# Interface edits to an antibody Fv against nucleocapsid protein

Target, nucleocapsid protein (possibly a single domain of it): MSHIDRMQVELRDLTDKIVALDSFIGGSPIFPQLEFAQQELMVQQLDAMKAYQLILSARIDLAIETE

Starting antibody Fv: VH: EVQLVQSGAEVKKPGSSVKVSCKASGGTKGFRDASWVRQAPGQGLEWMGAITGDDDGINYAQKFQGRVTITADESTSTAYMELSSLRSEDTAVYYCARPTGYNSPLRYWGQGTLVTVSS VL: NFMLTQPHSVSESPGKTVTISCTRSSGWDESLPPQWYQQRPGSAPTTVIYEIYVRPSGVPDRFSGSIDSSSNSASLTISGLKTEDEADYYCQSNEYDTDPAVFGGGTKLTVL

The predicted pose of the binder on its target:
Amino acid sequence: MSHIDRMQVELRDLTDKIVALDSFIGGSPIFPQLEFAQQELMVQQLDAMKAYQLILSARIDLAIETE
Amino acid sequence: EVQLVQSGAEVKKPGSSVKVSCKASGGTKGFRDASWVRQAPGQGLEWMGAITGDDDGINYAQKFQGRVTITADESTSTAYMELSSLRSEDTAVYYCARPTGYNSPLRYWGQGTLVTVSS
Amino acid sequence: NFMLTQPHSVSESPGKTVTISCTRSSGWDESLPPQWYQQRPGSAPTTVIYEIYVRPSGVPDRFSGSIDSSSNSASLTISGLKTEDEADYYCQSNEYDTDPAVFGGGTKLTVL
Repeated sequence: MSHIDRMQVELRDLTDKIVALDSFIGGSPIFPQLEFAQQELMVQQLDAMKAYQLILSARIDLAIETE
Repeated sequence: EVQLVQSGAEVKKPGSSVKVSCKASGGTKGFRDASWVRQAPGQGLEWMGAITGDDDGINYAQKFQGRVTITADESTSTAYMELSSLRSEDTAVYYCARPTGYNSPLRYWGQGTLVTVSS
Repeated sequence: NFMLTQPHSVSESPGKTVTISCTRSSGWDESLPPQWYQQRPGSAPTTVIYEIYVRPSGVPDRFSGSIDSSSNSASLTISGLKTEDEADYYCQSNEYDTDPAVFGGGTKLTVL
């Protein structure tokens, strides 16, 4: 498995985790029952994961373009 | 950078076949992965099939099963799509595109190849 | 086996925000993220969103993607609309591990 292939697998796994957290925050009846501090941290976690996703995708694009 | 360059426009008679090529340039490794998408005049995008993965990862849309053959030659970084038993409804622009990994977007697109089927 | 349904057309004024929906007949599987393509007249398609949320290099940050599993829809949102955003937009998704690529019917965006 090439370095690019490994980064693509990483991106796929990260996206799955982002969707799971996003769906929990947006749709789970459990989320509004959590302490407010936990709710805020989960929203911040989602933002951080999306930032990671963007950077990882840019790294993959760069690797493909310089291949 | 990666570029996908397709073969030129073709005019074909009903009942014949067409083979469109798609060559990748700018990379240091062979290119095997290709997805084929067509677009009839004034219509939307229609996926035809793809060759993906290291080996025998060939998938065809059911509509084209039995009429389409997708192949690739890694040594020349070229993918091919052949459509047989052509009908006037097959008149379209045929695009190749490179998928990037599993369920990845079609990140790089060729310029398109117009195939006109007329008597 | 699923279908993707998009509105045929949407329109909005420059500087405003538009959202283009894509509804999947069998719901969005978290392992099959939607992709979005832009096609300007006379041009090949280009990718504007993949992995639900991600912009490829060179795509402006005013393009964003989202998913709403409760309504079986994905959305492309374009803020700060510019006249060059006038194009056809297609969503695309796959069955997991079987066949790639079902395209939506496309949405014509007009910037008035």

Binder residues carry the prefix H: (heavy chain) or L: (light chain), and target residues carry none. Numbering runs sequentially along each chain and follows no antibody scheme. All structures and outcomes are computed, not measured, and the predicted effects on binding may be mistaken.

The site is almost entirely helical and spans two stretches, D5 to G27 and K50 to E67. Hydrophobic residues such as L11, I18, V19, I60 and I64 lie among acidic ones, including D5, D22, D61 and E65. In the starting design, the light-chain loops meet the region from L11 to D22 along with K50 and Q53, while the heavy-chain loops reach Q8, D61, I64 and E67. Each candidate is made from the running best and compared with it.

(1) The edit L:V54→I lengthens a CDR-L2 side chain that rests against Q53. The candidate ranks worse, and the starting design remains the running best. The complex cannot be modelled with confidence, so no contacts are available to explain the cost of so small a change.

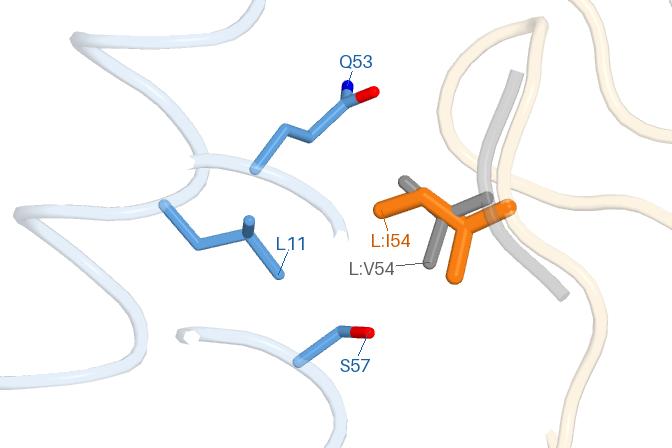
L:V54→I beside L11, Q53 and S57, with the old side chain in gray, the new one in orange and target residues in blue. These views use one predicted model apiece and draw its polar contacts as dashes; only those that persist from model to model count as bonds in the text.

(2) In CDR-H3, H:N103→D replaces an amide that only grazes R12 with a carboxylate. This ranks worse and is dropped. No reliable placement on the target emerges. An acid might be expected to pair with the nearby arginine, but the target is acidic overall and may disfavor added negative charge here.

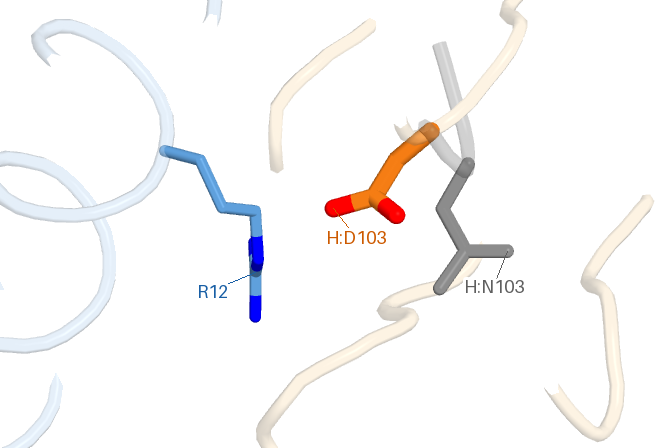
H:N103→D with target residue R12.

(3) L:E30→G + L:P33→G + L:I52→Y changes CDR-L1 and CDR-L2 together. Beforehand, L:E30 and L:I52 lie against V19, and L:P33 against R12. The candidate ranks better and becomes the running best. L:Y52 covers T15 as well as V19, the glycines make no lasting contact, and framework residue L:I67 now meets D22. Meanwhile L:E51 gives up its packing with L11, its salt bridge to R12 and its hydrogen bond to T15. A broad ring against the helix may outweigh those losses, although its effect cannot be separated from that of the glycines.

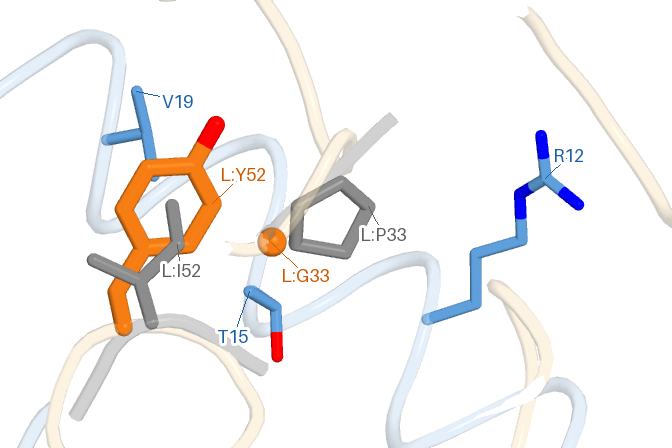
L:I52→Y and L:P33→G with R12, T15 and V19.

(4) H:Y108→S shrinks a CDR-H3 tyrosine that hydrogen-bonds to E65. The ranking is about the same, and the tyrosine stays. Serine has no stable contact with the target, but H:K29 forms a salt bridge with E67 and L:V54 meets L54. Either the lost bond contributes little or these gains offset it.

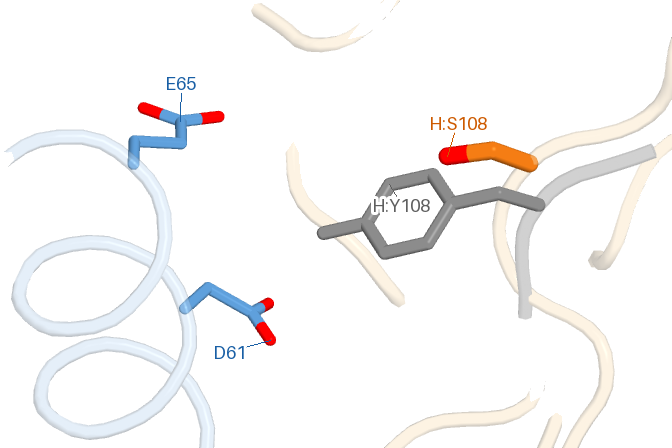
H:Y108→S near D61 and E65.

(5) H:Y108→N + L:Y96→Q replaces the same partner of E65, along with a CDR-L3 tyrosine that does not engage the target. The candidate ranks roughly level with the running best and is not kept. Neither amide finds a lasting partner, while L:I67 gains contact with S23. This again suggests that the bond to E65 is dispensable.

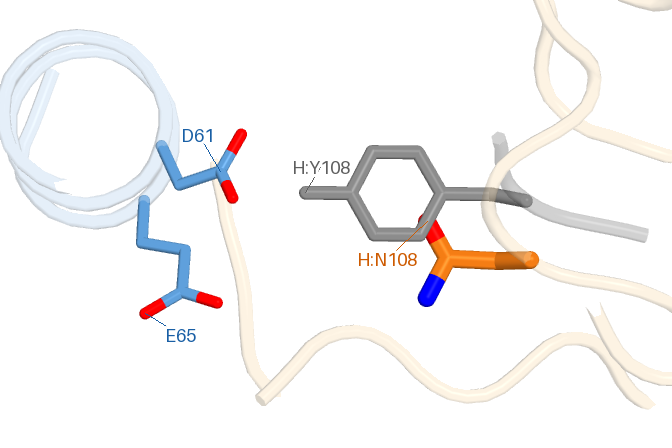
H:Y108→N near D61 and E65.

(6) H:R98→W + L:E51→R alters a CDR-H3 arginine that brushes I64 and a CDR-L2 glutamate with a backbone hydrogen bond to Q53. The pair ranks worse and is discarded. H:W98 settles against I64, and L:R51 reaches L11 while the backbone bond persists, so the contacts do not account for the decline. An arginine at the base of CDR-H3 often supports the loop's shape, and either its removal or the light-chain charge reversal could be responsible.

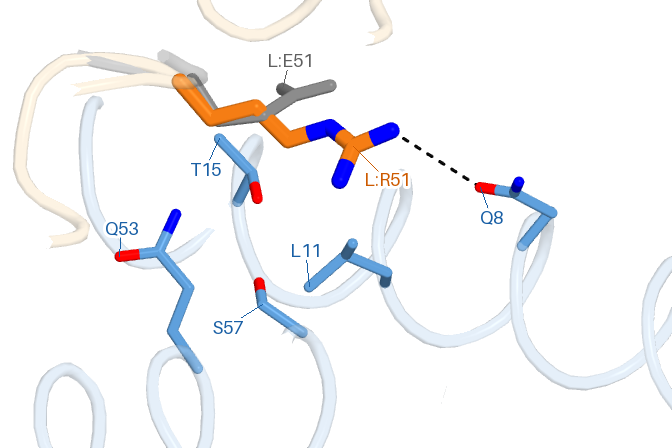
L:E51→R among Q8, L11, T15, Q53 and S57.

(7) H:Y102→R + L:S31→T + L:Y50→D edits a CDR-H3 tyrosine lying on V9, a CDR-L1 serine with no regular partner, and a framework tyrosine lying on S57. The result ranks worse, leaving the running best unchanged. H:R102 only skims Q8, L:T31 skims D16, and L:D50 holds no contact, although L:Y53 adds packing with V19. The loss of aromatic packing is a plausible cause, perhaps compounded by a new carboxylate near an acidic surface.

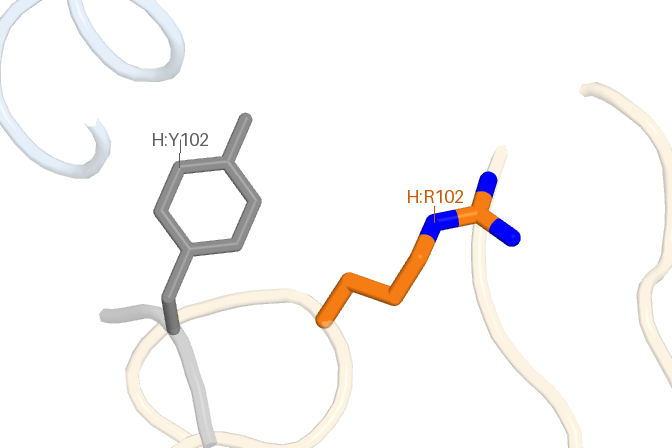
H:Y102→R, with the earlier binder superimposed on the new pose and no target residue near enough to draw.

(8) L:Y53→A removes a CDR-L2 ring that sits against I18, K50 and Q53 and hydrogen-bonds to D22. The candidate ranks far worse and is set aside. It yields no dependable model of the complex. Alanine can neither span these residues nor offer a side-chain hydrogen bond, so this single edit points to the tyrosine as an anchor across both helical stretches.

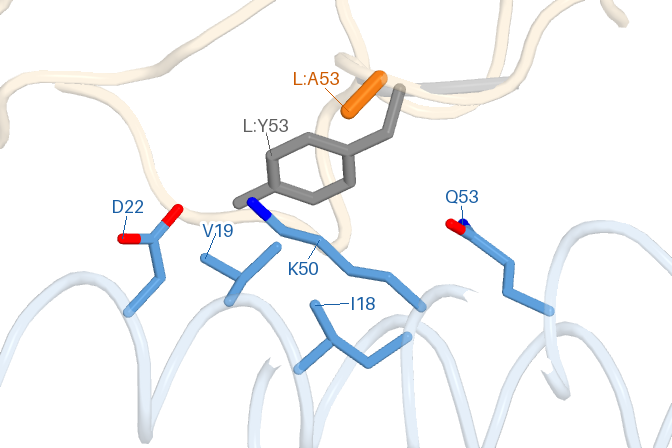
L:Y53→A superimposed on the earlier design's pose, with I18, V19, D22, K50 and Q53.

(9) H:Y108→K + L:Y52→F + L:Y53→L replaces, respectively, the tyrosine bonded to E65, the one covering T15 and V19, and the one set among I18, D22, K50 and Q53. This combination ranks far worse and is not carried forward. Its position on the target is uncertain. Since H:Y108 tolerates other replacements and L:Y53 does not tolerate alanine, the leucine is the leading suspect, but the other edits may contribute.

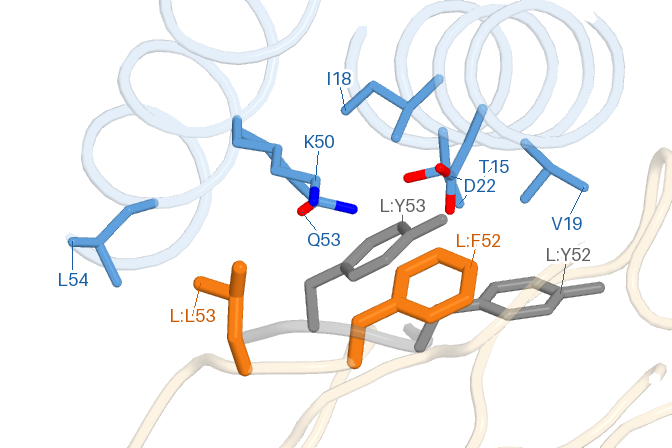
L:Y53→L and L:Y52→F with T15, I18, V19, D22, K50, Q53 and L54.

(10) L:G30→I puts a branched hydrophobic side chain at a CDR-L1 position that has no persistent target contact. It ranks worse, so glycine is retained. Isoleucine finds no partner either, and the contacts leave the result unexplained. It may restrict the loop or expose nonpolar surface to solvent.

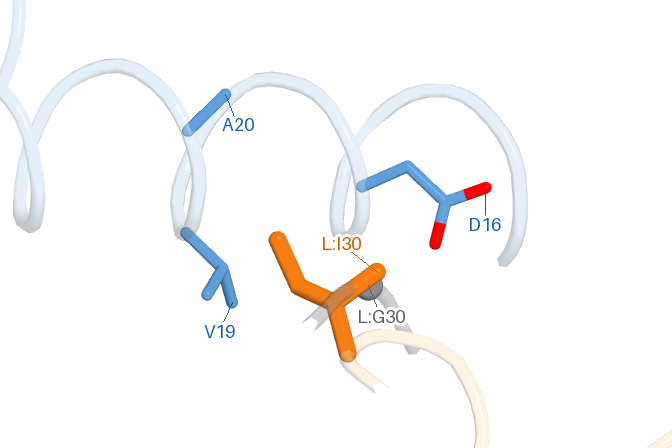
L:G30→I with D16, V19 and A20.

(11) In the same loop, L:L32→S exchanges a leucine that does not engage the target for a small polar residue. The candidate ranks better and takes over as the running best. Serine also stays off the target, but L:I67 gains packing with S23. The benefit is probably indirect, perhaps through a change in how CDR-L1 sits against the neighboring framework. The S23 contact alone is an incomplete explanation, because candidate 5 gains it without improving.

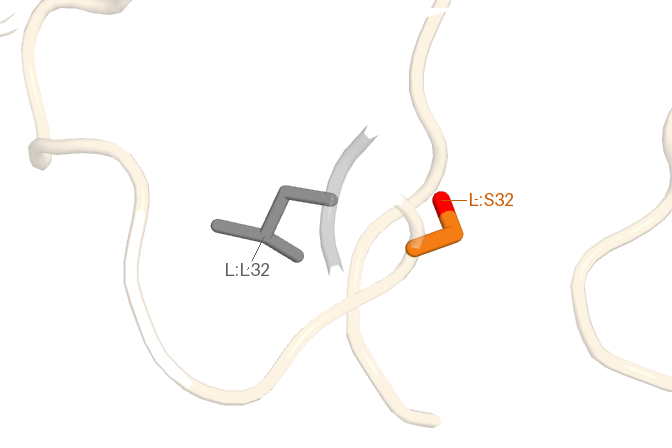
L:L32→S, with no target residue close enough to show.

(12) H:T100→H introduces a ring at a CDR-H3 position that makes a backbone hydrogen bond to Q8. The ranking is essentially unchanged, and threonine stays. Histidine lies against I60 and D61 and hydrogen-bonds to D61 in place of Q8. Elsewhere, H:K29 gains packing with E67 and H:Y108 bonds to E65, while L:I67 leaves S23. The gains and losses appear to cancel.

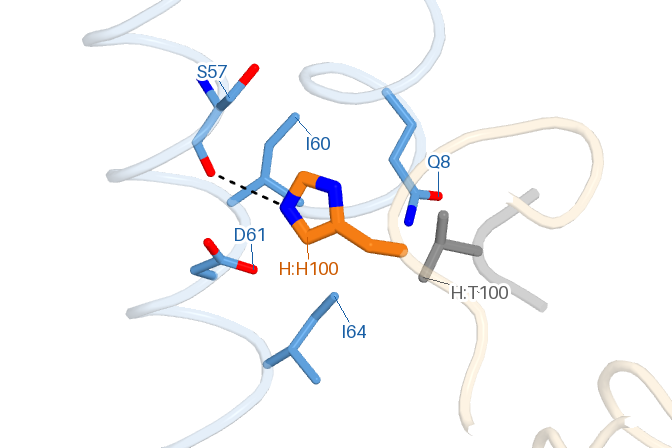
H:T100→H with Q8, S57, I60, D61 and I64.

(13) L:V54→I recurs, now in the edited light chain, where the valine still rests on Q53. This time the candidate ranks about even with the running best, which stands. Isoleucine touches S57 as well as Q53, but L:Y53 loses its own packing with Q53, suggesting a trade between neighbors. The contrast with candidate 1 indicates that an edit's effect depends on the surrounding sequence.

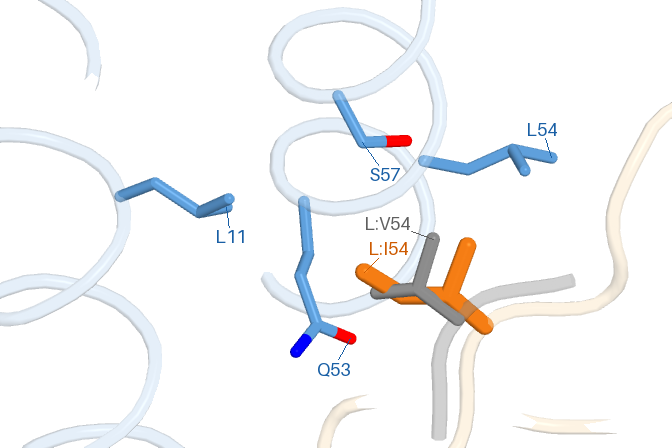
L:V54→I with L11, Q53, L54 and S57.

(14) L:Y52→L swaps the ring over T15 and V19 for an aliphatic side chain. The candidate ranks far worse and is rejected. No trustworthy arrangement of the complex is found. Hydrophobicity alone seems insufficient here, and a flat ring may cover the helix more effectively. That reading agrees with candidate 3, although the starting design does adopt a defined pose with isoleucine here and its original CDR-L1.

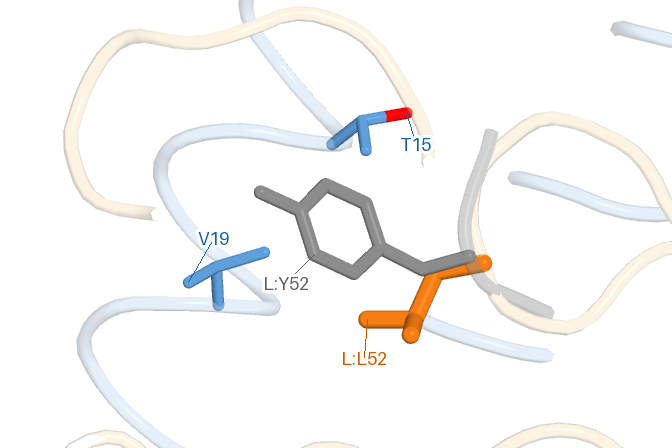
L:Y52→L beside T15 and V19.

(15) H:K29→Q + L:S31→N changes peripheral residues of CDR-H1 and CDR-L1, which lightly touch E67 and D16, respectively. Together the edits rank worse, and neither is kept. H:Q29 remains marginal at E67 and L:N31 grazes R12, while H:V2 loses its packing with E65 and L:I67 with S23. Removing a positive charge near the target's acidic end may matter, but the edits are not tested separately.

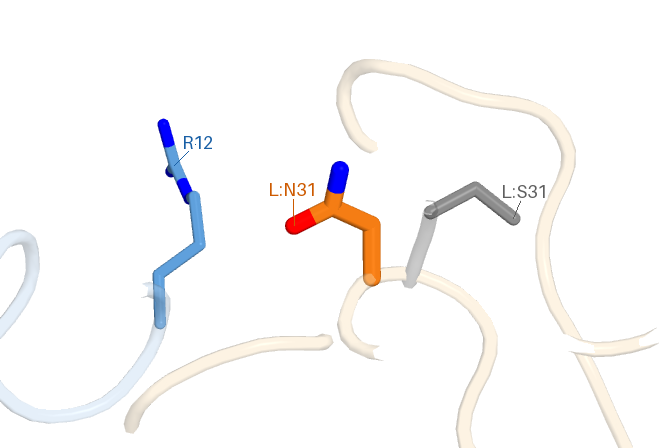
L:S31→N with target residue R12.

(16) H:G27→H + H:T28→Y + L:Y53→F enlarges CDR-H1 residues that skim the region from I64 to E67 and removes the hydroxyl from the tyrosine bonded to D22. The candidate ranks worse, and the running best holds. H:H27 makes only glancing contacts, whereas H:Y28 sits against I64. L:F53 lies on I18, V19 and K50 but lacks the D22 bond and the Q53 contact, and L:I67 leaves S23. The missing hydroxyl is a reasonable explanation, though the heavy-chain edits could share the cost.

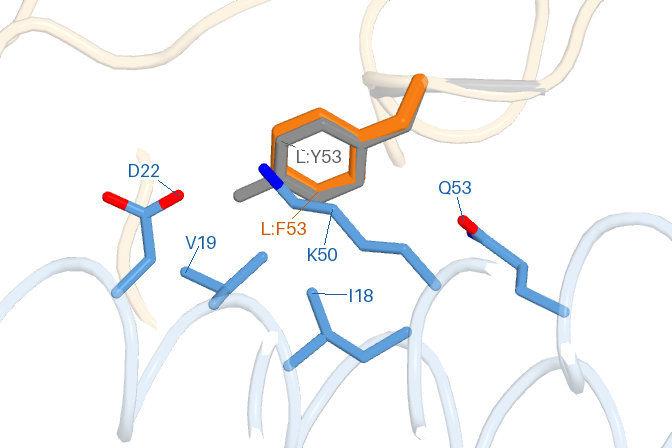
L:Y53→F with I18, V19, D22, K50 and Q53.

(17) H:T100→Y + H:G101→K edits adjacent CDR-H3 residues, the threonine with its backbone bond to Q8 and a glycine that just reaches Q8. This candidate ranks far better and becomes the running best. H:Y100 fits against Q8, L11, I60 and I64 and hydrogen-bonds to D61. H:K101 lies along D5, forms a salt bridge with it and makes a backbone hydrogen bond to Q8. Elsewhere, H:K29 meets E67, H:Y108 bonds to E65 and L:Y50 bonds to D61. The tyrosine appears to cover a hydrophobic patch between the helices more fully than the histidine of candidate 12, while the lysine complements an acidic residue. Neither edit can be credited alone.

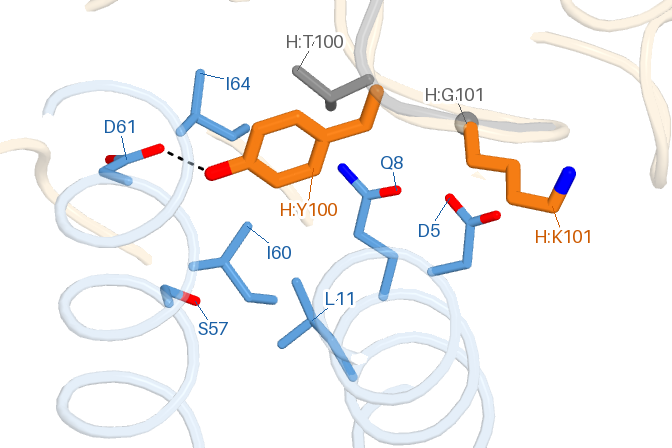
H:T100→Y and H:G101→K with D5, Q8, L11, S57, I60, D61 and I64.

(18) H:T28→S + H:G30→S + L:V54→I alters a CDR-H1 threonine that brushes I64 and E67, a nearby glycine without a regular partner, and the valine now resting on Q53 and S57. The combination ranks worse and is not adopted. H:S28 holds no contact, H:S30 grazes E67, and L:I54 keeps the valine's partners. The backbone bond to Q8 shifts from H:K101 to H:Y100, and L:Y50 loses its bond to D61. A small disturbance of this network may underlie the decline, but its source is unresolved.

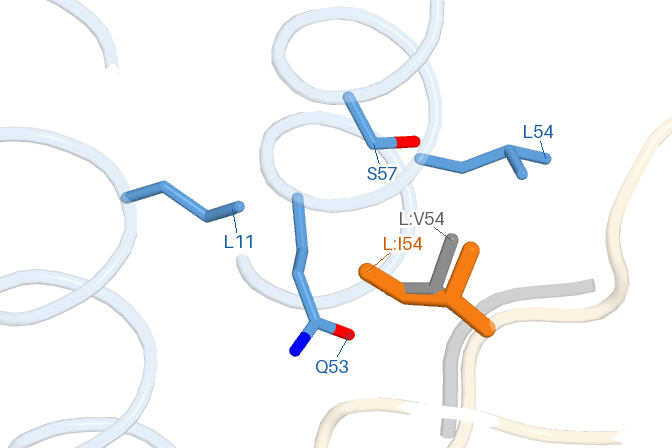
L:V54→I alongside L11, Q53, L54 and S57.

The best design overall is candidate 17, which ranks far better than the start and has a confidently predicted interface. It carries H:T100→Y + H:G101→K + L:E30→G + L:L32→S + L:P33→G + L:I52→Y.

Final sequence: VH: EVQLVQSGAEVKKPGSSVKVSCKASGGTKGFRDASWVRQAPGQGLEWMGAITGDDDGINYAQKFQGRVTITADESTSTAYMELSSLRSEDTAVYYCARPYKYNSPLRYWGQGTLVTVSS VL: NFMLTQPHSVSESPGKTVTISCTRSSGWDGSSGPQWYQQRPGSAPTTVIYEYYVRPSGVPDRFSGSIDSSSNSASLTISGLKTEDEADYYCQSNEYDTDPAVFGGGTKLTVL

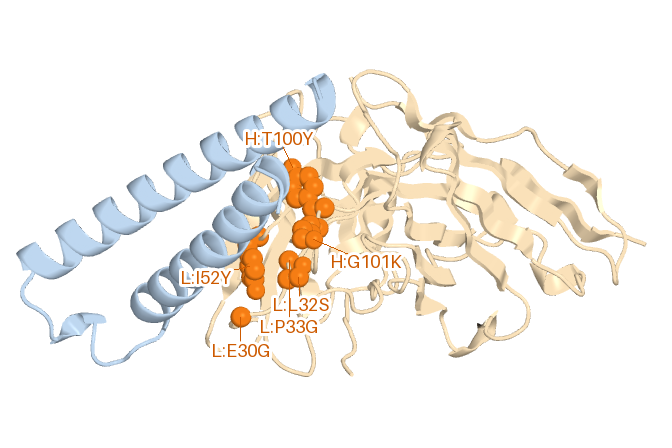
The whole final complex, with the target in pale blue, the binder in pale orange and side chains that differ from the start as orange spheres.

The predictions favor a binder that lays aromatic rings on the target's hydrophobic patches and offers hydrogen-bond donors or positive charges to the adjacent acids. In CDR-L2, this means tyrosine at L:52 over T15 and V19, and tyrosine at L:53 against I18, K50 and Q53, bonded to D22. In CDR-H3, it means tyrosine at H:100 across L11, I60 and I64, together with lysine at H:101 facing D5. In the final model, D61 is held by a salt bridge from H:R107 and hydrogen bonds from H:Y100, H:Y108 and L:Y50, while H:Y102 covers V9. Small residues are favored in CDR-L1, particularly glycine rather than isoleucine at L:30 and serine at L:32. H:108 accepts small polar side chains, at least before the CDR-H3 edits.

The predictions most strongly disfavor replacing the rings at L:52 or L:53 with aliphatic side chains. They also disfavor aspartate at H:103 and show no benefit from isoleucine at L:54. Combined edits that remove H:R98 and L:E51, or H:Y102 and L:Y50, rank worse as well. Added contacts alone do not reliably improve predicted binding, and the largest gain comes where new packing and complementary polar contacts arrive together.